The target is a DUF2019 domain-containing protein from Methylocystis, or possibly one domain of it. Its site is largely helical, with aromatic and aliphatic side chains bordered by charged residues and loops.

Target sequence: MPAKKRSPFAWIIIERFRQSAKVADFGYQQEDHAMQLAGLRAVDRAAKQLDLVCGPDGRLELVPLLDDPDLSVAVFAAGYLVKRMPERALAVLNDIEQRGHVEVRMTAGSILRRYKKGELDM

Starting nanobody: QVQLVESGGGLVQAGGSLRLSCAASRRTFSISETAWFRQAPGKEREFVAKIYRKSGKATYGDSVKGRFTISRDNAEYLVYLQMDSLKPEDTAVYYCAAVEYNLYLDSPKGYEYWGQGTQVTVSS

Co-folded model of the target and the binder:
């Protein structure tokens, strides 16, 4: 992804993804169904908007988020990338599952299990 | 890994009550949510209620609020669904379901482990 001019909307969508992942994780931590649901829906919408705006590889705009210091962001980015770039995304998910806080470890574990079964819809 | 077994279904007259139980394997400590779903003939599985492992907080589907109560015991290996003021519309197979992290919330898709189901029939 070097040097090419990005869609003028990609950075807005990426930031929405980031913030929505944090909302989903905080909702989970608080066992707040409505907050968690709102976050999850917004994360999914942002990822799919990248596909629409930047073509079939638009989802790859999430790649820098794999290194986000907030593991709630990194875990969702990895989940939405794992079908497209499994080597790197799986490495991130396995790392988070081993060393993350309880909440992000459970998120990583669910993503990994569903991916392995061919049941991940992200 | 997690195995779920429902019990307590049966036939009851409208206005009556039943209590369903869901027993889980000893590895339930990684489970964050346990839920009940139901499926009436010709319909999709419908969310009924869930309970969070940490807080014991419960959430209910609109059609059962005020009539059904989900709870758990101290061992956290049993989850109950108390069904009061039953209506013929509550007739369905009731399924216990569980998950470590729910990626799809109230959808059946969000749950990784399922019991076999128990029939509840409410006669008018």
């Amino acid at each position: 992804m070097p040097a090419k001019k990005r869609s003028p909307f990609a950075w807005i969508i990426i930031e929405r993804f980031r913030q929505s992942a944090k909302v989903a994780d905080f909702g989970y931590q608080q066992e707040d169904h409505a907050m968690q649901l709102a976050g999850l829906r917004a994360v999914d919408r942002a990822a799919k908007q990248l596909d629409l705006v930047c073509g079939p590889d638009g989802r790859l705009e999430l790649v820098p988020l794999l290194d986000d210091p907030d593991l709630s962001v990194a875990v969702f980015a990895a989940g939405y990338l794992v079908k497209r770039m499994p080597e790197r995304a799986l490495a991130v998910l396995n790392d988070i599952e081993q060393r993350g806080h309880v909440e992000v470890r459970m998120t990583a574990g669910s993503i990994l299990r569903r991916y392995k079964k061919g049941e991940l819809d992200m | 890994q997690v195995q779920l077994v429902e019990s307590g279904g049966g036939l009851v007259q409208a206005g009556g009550s039943l209590r369903l139980s869901c027993a889980a394997s000893r590895r339930t400590f990684s489970i964050s949510e346990t839920a009940w779903f139901r499926q009436a003939p010709g319909k999709e599985r419908e969310f009924v209620a869930k309970i969070y492992r940490k807080s014991g907080k419960a959430t209910y589907g609109d059609s059962v609020k005020g009539r059904f109560t989900i709870s758990r015991d101290n061992a956290e290996y049993l989850v109950y669904l108390q069904m009061d003021s039953l209506k013929p519309e509550d007739t369905a197979v009731y399924y216990c379901a569980a998950v470590e992290y729910n990626l799809y919330l109230d959808s059946p898709k969000g749950y990784e482990y399922w019991g076999q189901g128990t029939q509840v029939t409410v006669s008018s």

Residues are numbered sequentially along each chain, not by an antibody scheme. All structures and outcomes here were computed, and none was measured in an experiment.

At the start, the binder's CDR3 lay across the helices from the target's Y28 and H33 to R113, R114 and the loop residue D121. CDR2 met the loop around the target's E31, and CDR1 touched the target's Y28.

The first mutant, T59N in CDR2, left predicted affinity about the same. Threonine and asparagine both only grazed the target's H33, so one small polar residue seemed as good as the other. The starting design remained the current lead.

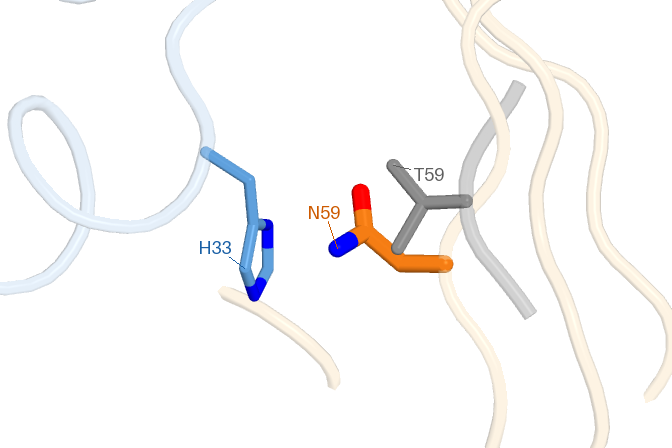
T59N beside the target's H33, with the old side chain in gray, the new one in orange and target residues in blue. Throughout, dashed lines are the polar contacts of just the one model drawn; the text follows the consensus of the predictions, so the two can differ.

With S30L in CDR1, predicted affinity increased. Serine had hardly reached the target's M106, whereas leucine rested against it. A longer, nonpolar side chain suits methionine, and burying that greasy surface probably explains the gain. This mutant became the current lead.

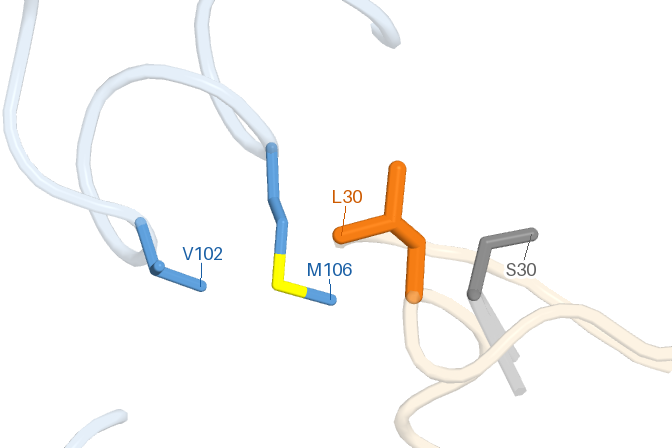
S30L with the target's V102 and M106.

Y101P, in CDR3, was predicted to destabilize the complex. Tyrosine had nestled against the target's Y28, F76 and T107 while its backbone hydrogen-bonded to S110. Proline touched the target's Y28, M106, T107 and S110, but lost F76 and the hydrogen bond. The binder's L103 also left the target's I111, and the binder's E112 lost its bond to S110. Proline's short reach and constrained backbone may both have contributed.

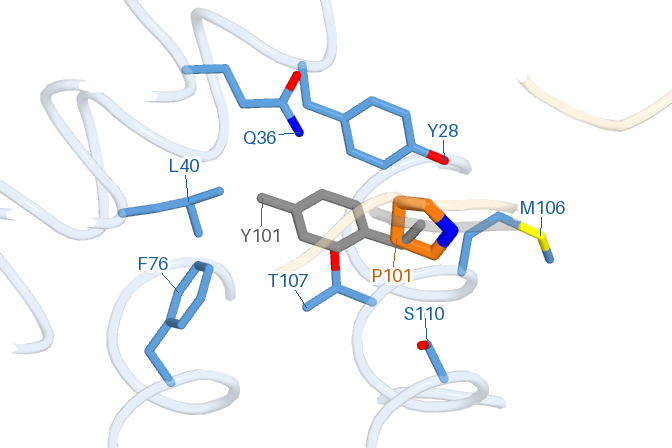
Y101P among the target's Y28, Q36, L40, F76, M106, T107 and S110.

The CDR1 change F29W made no real difference to predicted affinity. Neither phenylalanine nor tryptophan kept a steady contact with the target, so the larger ring apparently had nothing to offer the interface.

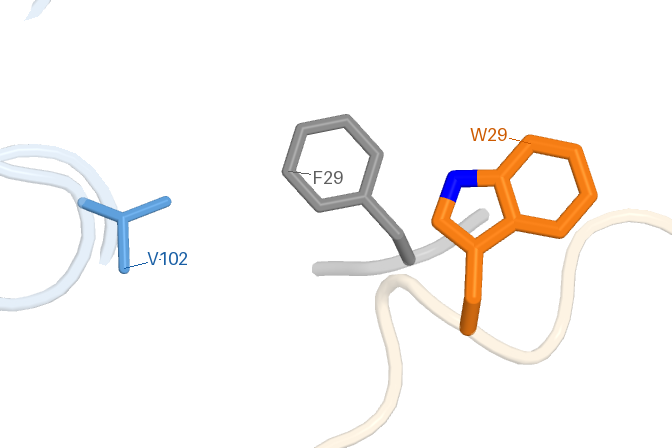
F29W and the target's V102.

K54R in CDR2 was about level with the current lead by the score. Lysine had leaned on the target's E31 and made a backbone hydrogen bond to it. Arginine kept these, and added salt bridges to the target's E31 and E103 and hydrogen bonds to the backbone of Y28 and Q29. The binder's K57 also gained a bond to the backbone of the target's Q30. Exposed polar contacts compete with water, which may be why the additions brought no benefit.

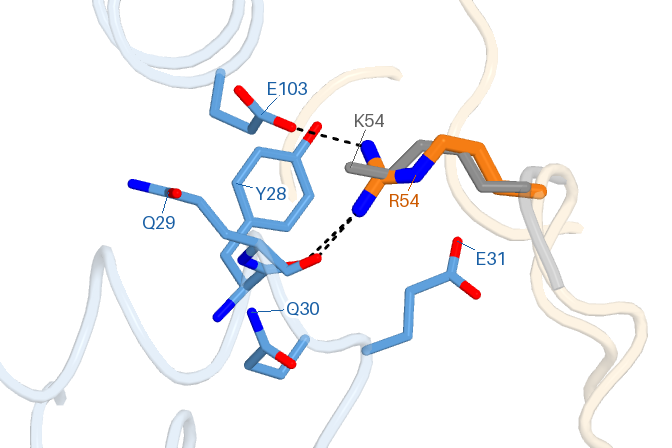
K54R with the target's Y28, Q29, Q30, E31 and E103.

Predicted affinity was lower for K57N, also in CDR2. Lysine had hydrogen-bonded to the backbone of the target's E31, while asparagine had no lasting contact. Farther away, the binder's E112 lost its bond to the target's S110. Lysine's length, and perhaps its charge, seemed to suit this acidic loop.

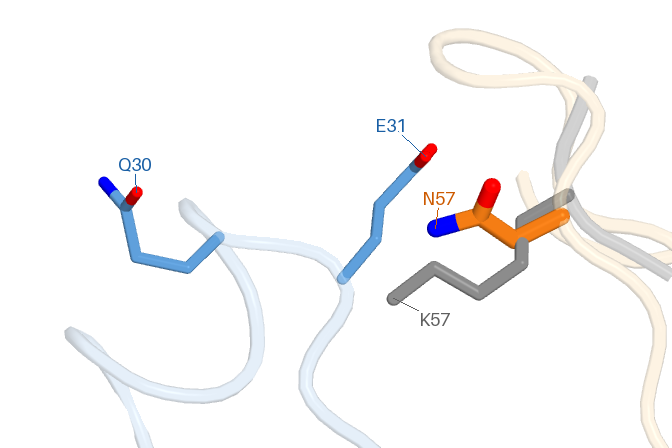
K57N near the target's Q30 and E31.

V99Y, near the start of CDR3, was expected to reduce affinity sharply. Neither residue had a steady contact with the target, but the surroundings changed. The binder's Y52 and Y101 gained contacts with the target's H33 and S110, respectively, while the binder's K57 and E112 lost hydrogen bonds. The binder's E33 also came close to the like-charged E31 of the target. The bulky ring may have disturbed how the loops were seated.

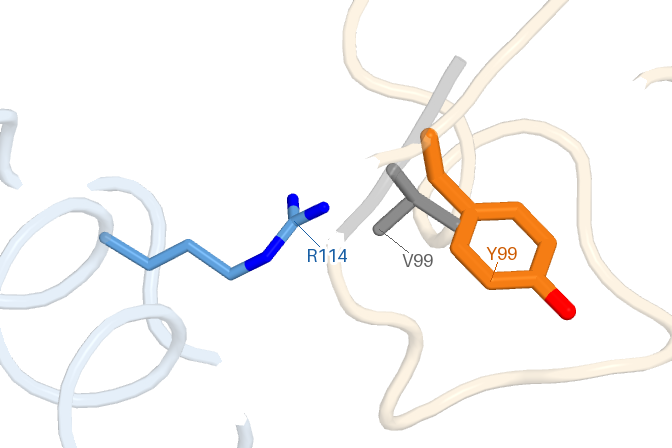
V99Y and the target's R114.

Predicted affinity fell steeply with E33Y in CDR1. Glutamate had only brushed the target's Q36, and the tyrosine mutant could not be placed reliably on the target. So light a contact does not explain the loss, though there may have been too little room for a ring.

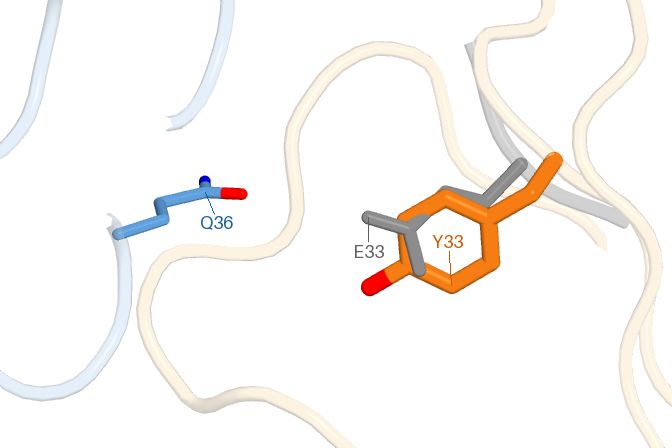
E33Y beside the target's Q36.

The CDR3 mutant N102I was inferior by the score. Asparagine had lightly touched the target's Q36 and L40, whereas isoleucine settled among L40, F76, T107, I111 and M122, an apparently good hydrophobic match. However, the binder shifted. Its I31 gained contact with the target's M106 and its R53 a backbone bond to E31, but its E33 approached that same negative residue. The binder's K50 lost its bond to the target's H33, and the binder's Y101 left Y28 and T107. Filling the hydrophobic patch seemed to cost more elsewhere than it returned.

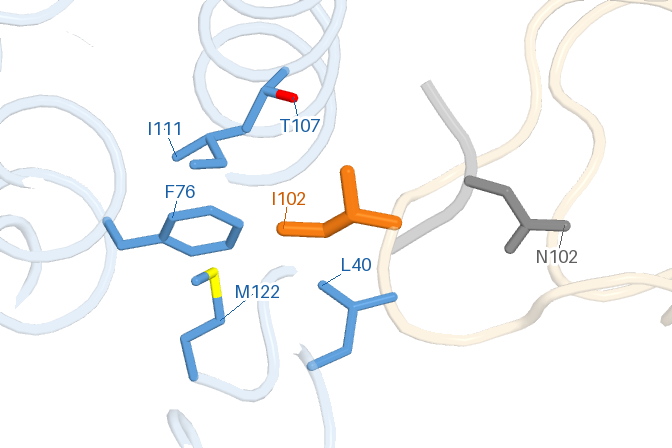
N102I among the target's L40, F76, T107, I111 and M122.

F29M in CDR1 left predicted affinity essentially unchanged. Like phenylalanine, methionine stayed clear of the target. The binder's Y101 gained a hydrogen bond to the target's Q36, and the binder's K57 lost one to the backbone of E31, with no apparent net effect.

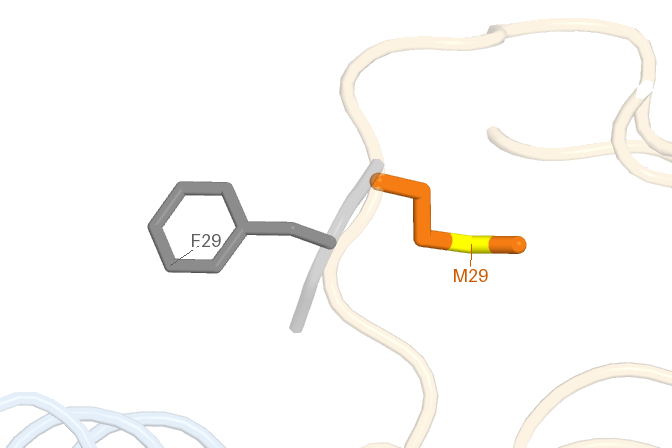
F29M, with the old binder laid onto the new pose and no target residue close enough to draw.

G110V in CDR3 was predicted to destabilize the complex severely. Glycine had made a backbone hydrogen bond to the target's R114, and with valine no trustworthy pose emerged. Glycine allows close approach and unusual backbone angles, either of which a branched side chain could have prevented.

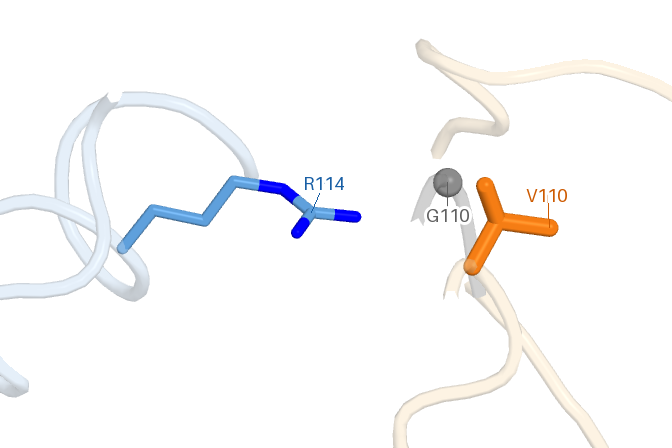
G110V next to the target's R114.

For E112R, also in CDR3, predicted affinity was much lower. Glutamate had formed a salt bridge with the target's R113 and a hydrogen bond with S110. The mutant's placement was uncertain, but putting a positive charge beside the target's R113, R114 and K117 plausibly turned attraction into repulsion.

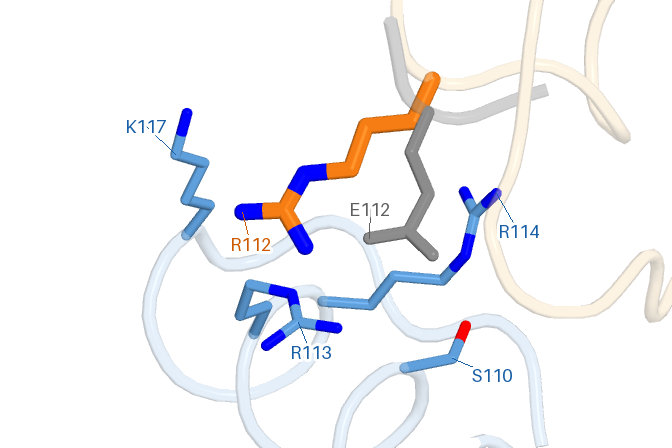
E112R with the target's S110, R113, R114 and K117.

The CDR3 change Y104L caused a large decrease in predicted affinity. Tyrosine had lain against the target's R114 and D121 and hydrogen-bonded to the backbone of D121. The leucine mutant gave no dependable model of the complex. Leucine has neither a flat ring to lay against arginine nor a hydroxyl to bond with, and either could have mattered.

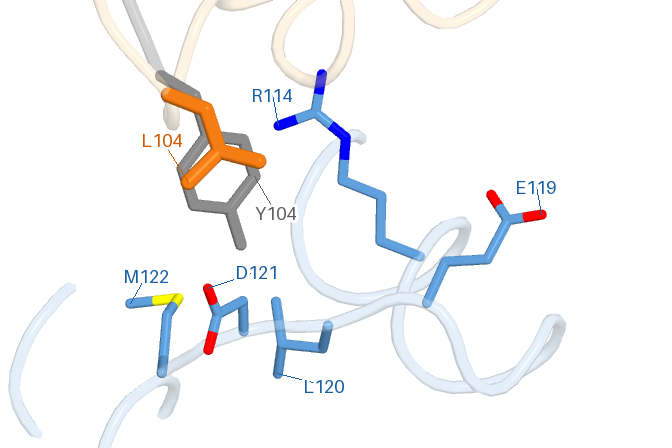
Y104L with the target's R114, E119, L120, D121 and M122.

Next door in CDR3, L103Y was far inferior by the score. Leucine had fitted against the target's S110 and I111, while the tyrosine mutant found no convincing position. A longer, rigid side chain with a polar tip was probably a poor fit for this largely nonpolar spot.

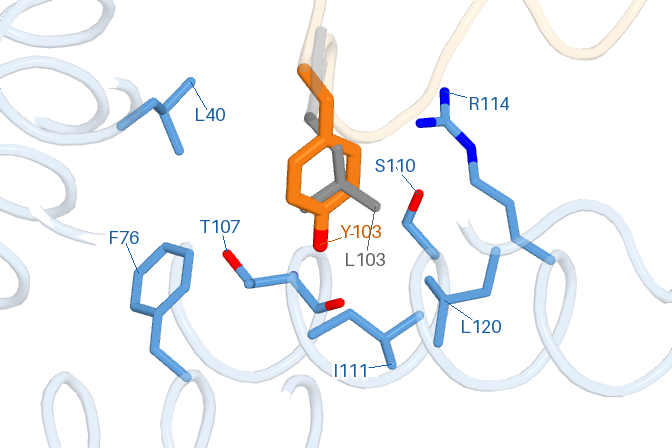
L103Y among the target's L40, F76, T107, S110, I111, R114 and L120.

Y113P, at the end of CDR3, was expected to reduce affinity. Tyrosine had only skimmed the target's R113, and proline had no steady contact. The binder's neighboring E112 gave up the target's S110 and R113 for a salt bridge with K117, and the binder's Y104 came away from R114. Proline likely reshaped the base of the loop and moved these residues off their partners.

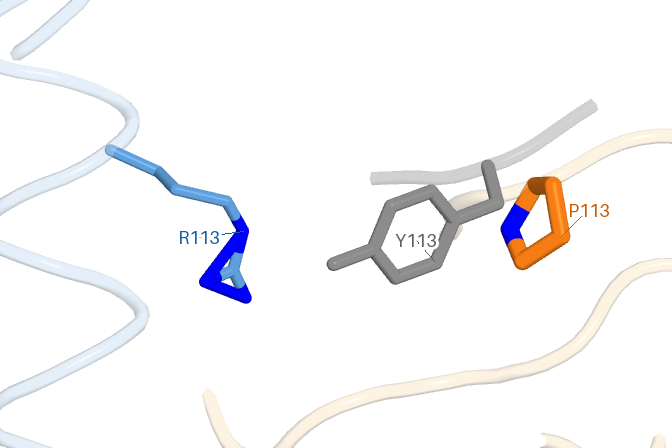
Y113P beside the target's R113.

K54N in CDR2 was predicted to stabilize the complex. Asparagine kept both the backbone hydrogen bond and the close contact that lysine had with the target's E31, so the contacts alone do not explain the gain. Since arginine's extra salt bridges had not helped, a compact polar residue may simply serve here at less cost than a long, flexible, charged one. This mutant, carrying S30L as well, became the current lead.

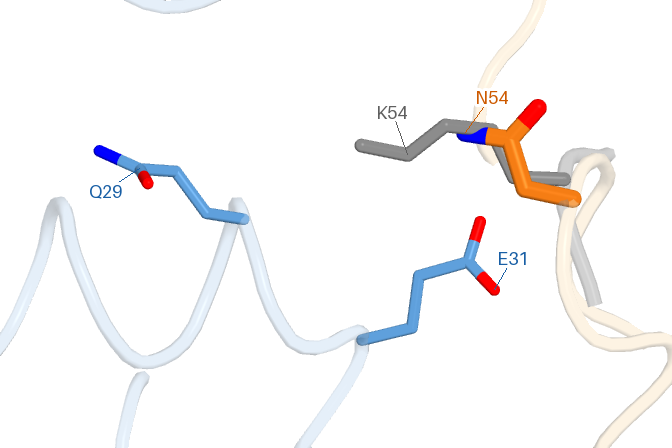
K54N with the target's Q29 and E31.

Predicted affinity was higher with F29G in CDR1. Neither residue had a steady contact with the target, so the effect was presumably indirect. Tryptophan and methionine had been neutral here, and removing the side chain altogether may have freed the loop to settle better. The change was kept.

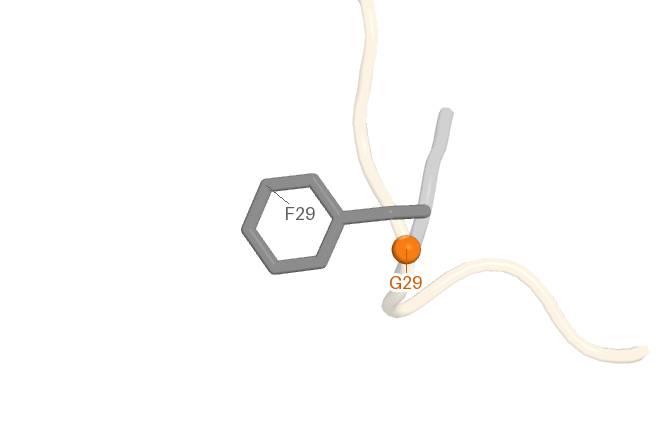
F29G, with no target residue close enough to draw.

The best design combined S30L, K54N and F29G. Its predicted affinity was far higher than the starting nanobody's, and its interface was modelled with confidence.

Final nanobody: QVQLVESGGGLVQAGGSLRLSCAASRRTGLISETAWFRQAPGKEREFVAKIYRNSGKATYGDSVKGRFTISRDNAEYLVYLQMDSLKPEDTAVYYCAAVEYNLYLDSPKGYEYWGQGTQVTVSS

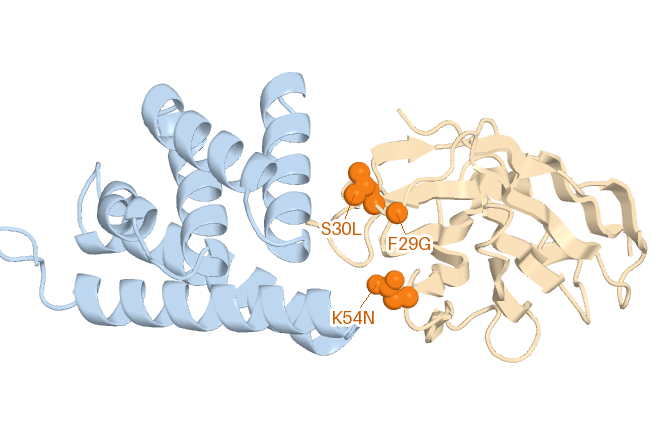
The final complex, with the target in pale blue, the binder in pale orange and the side chains that differ from the start as orange spheres.

For this target, the predictions favored leaving CDR3 intact as the core of the interface. That meant an aromatic Y101 against the target's Y28 and F76, an aliphatic L103 against I111, and the ring and hydroxyl of Y104 at R114 and D121. It also meant a glycine at binder position 110 and an acidic E112 facing the target's R113. The binder's K50, L105 and D106 gathered around the target's H33, though none was varied.

At the edges, the predictions favored a nonpolar leucine at binder position 30 for the target's M106, and glycine at position 29. Along the target's E31 loop, they preferred a compact asparagine at binder position 54 and a long lysine at 57. They disfavored tyrosine at binder positions 33, 99 and 103, proline at 101 and 113, valine at 110, a positive charge at 112, and an isoleucine at 102 that displaced its neighbors.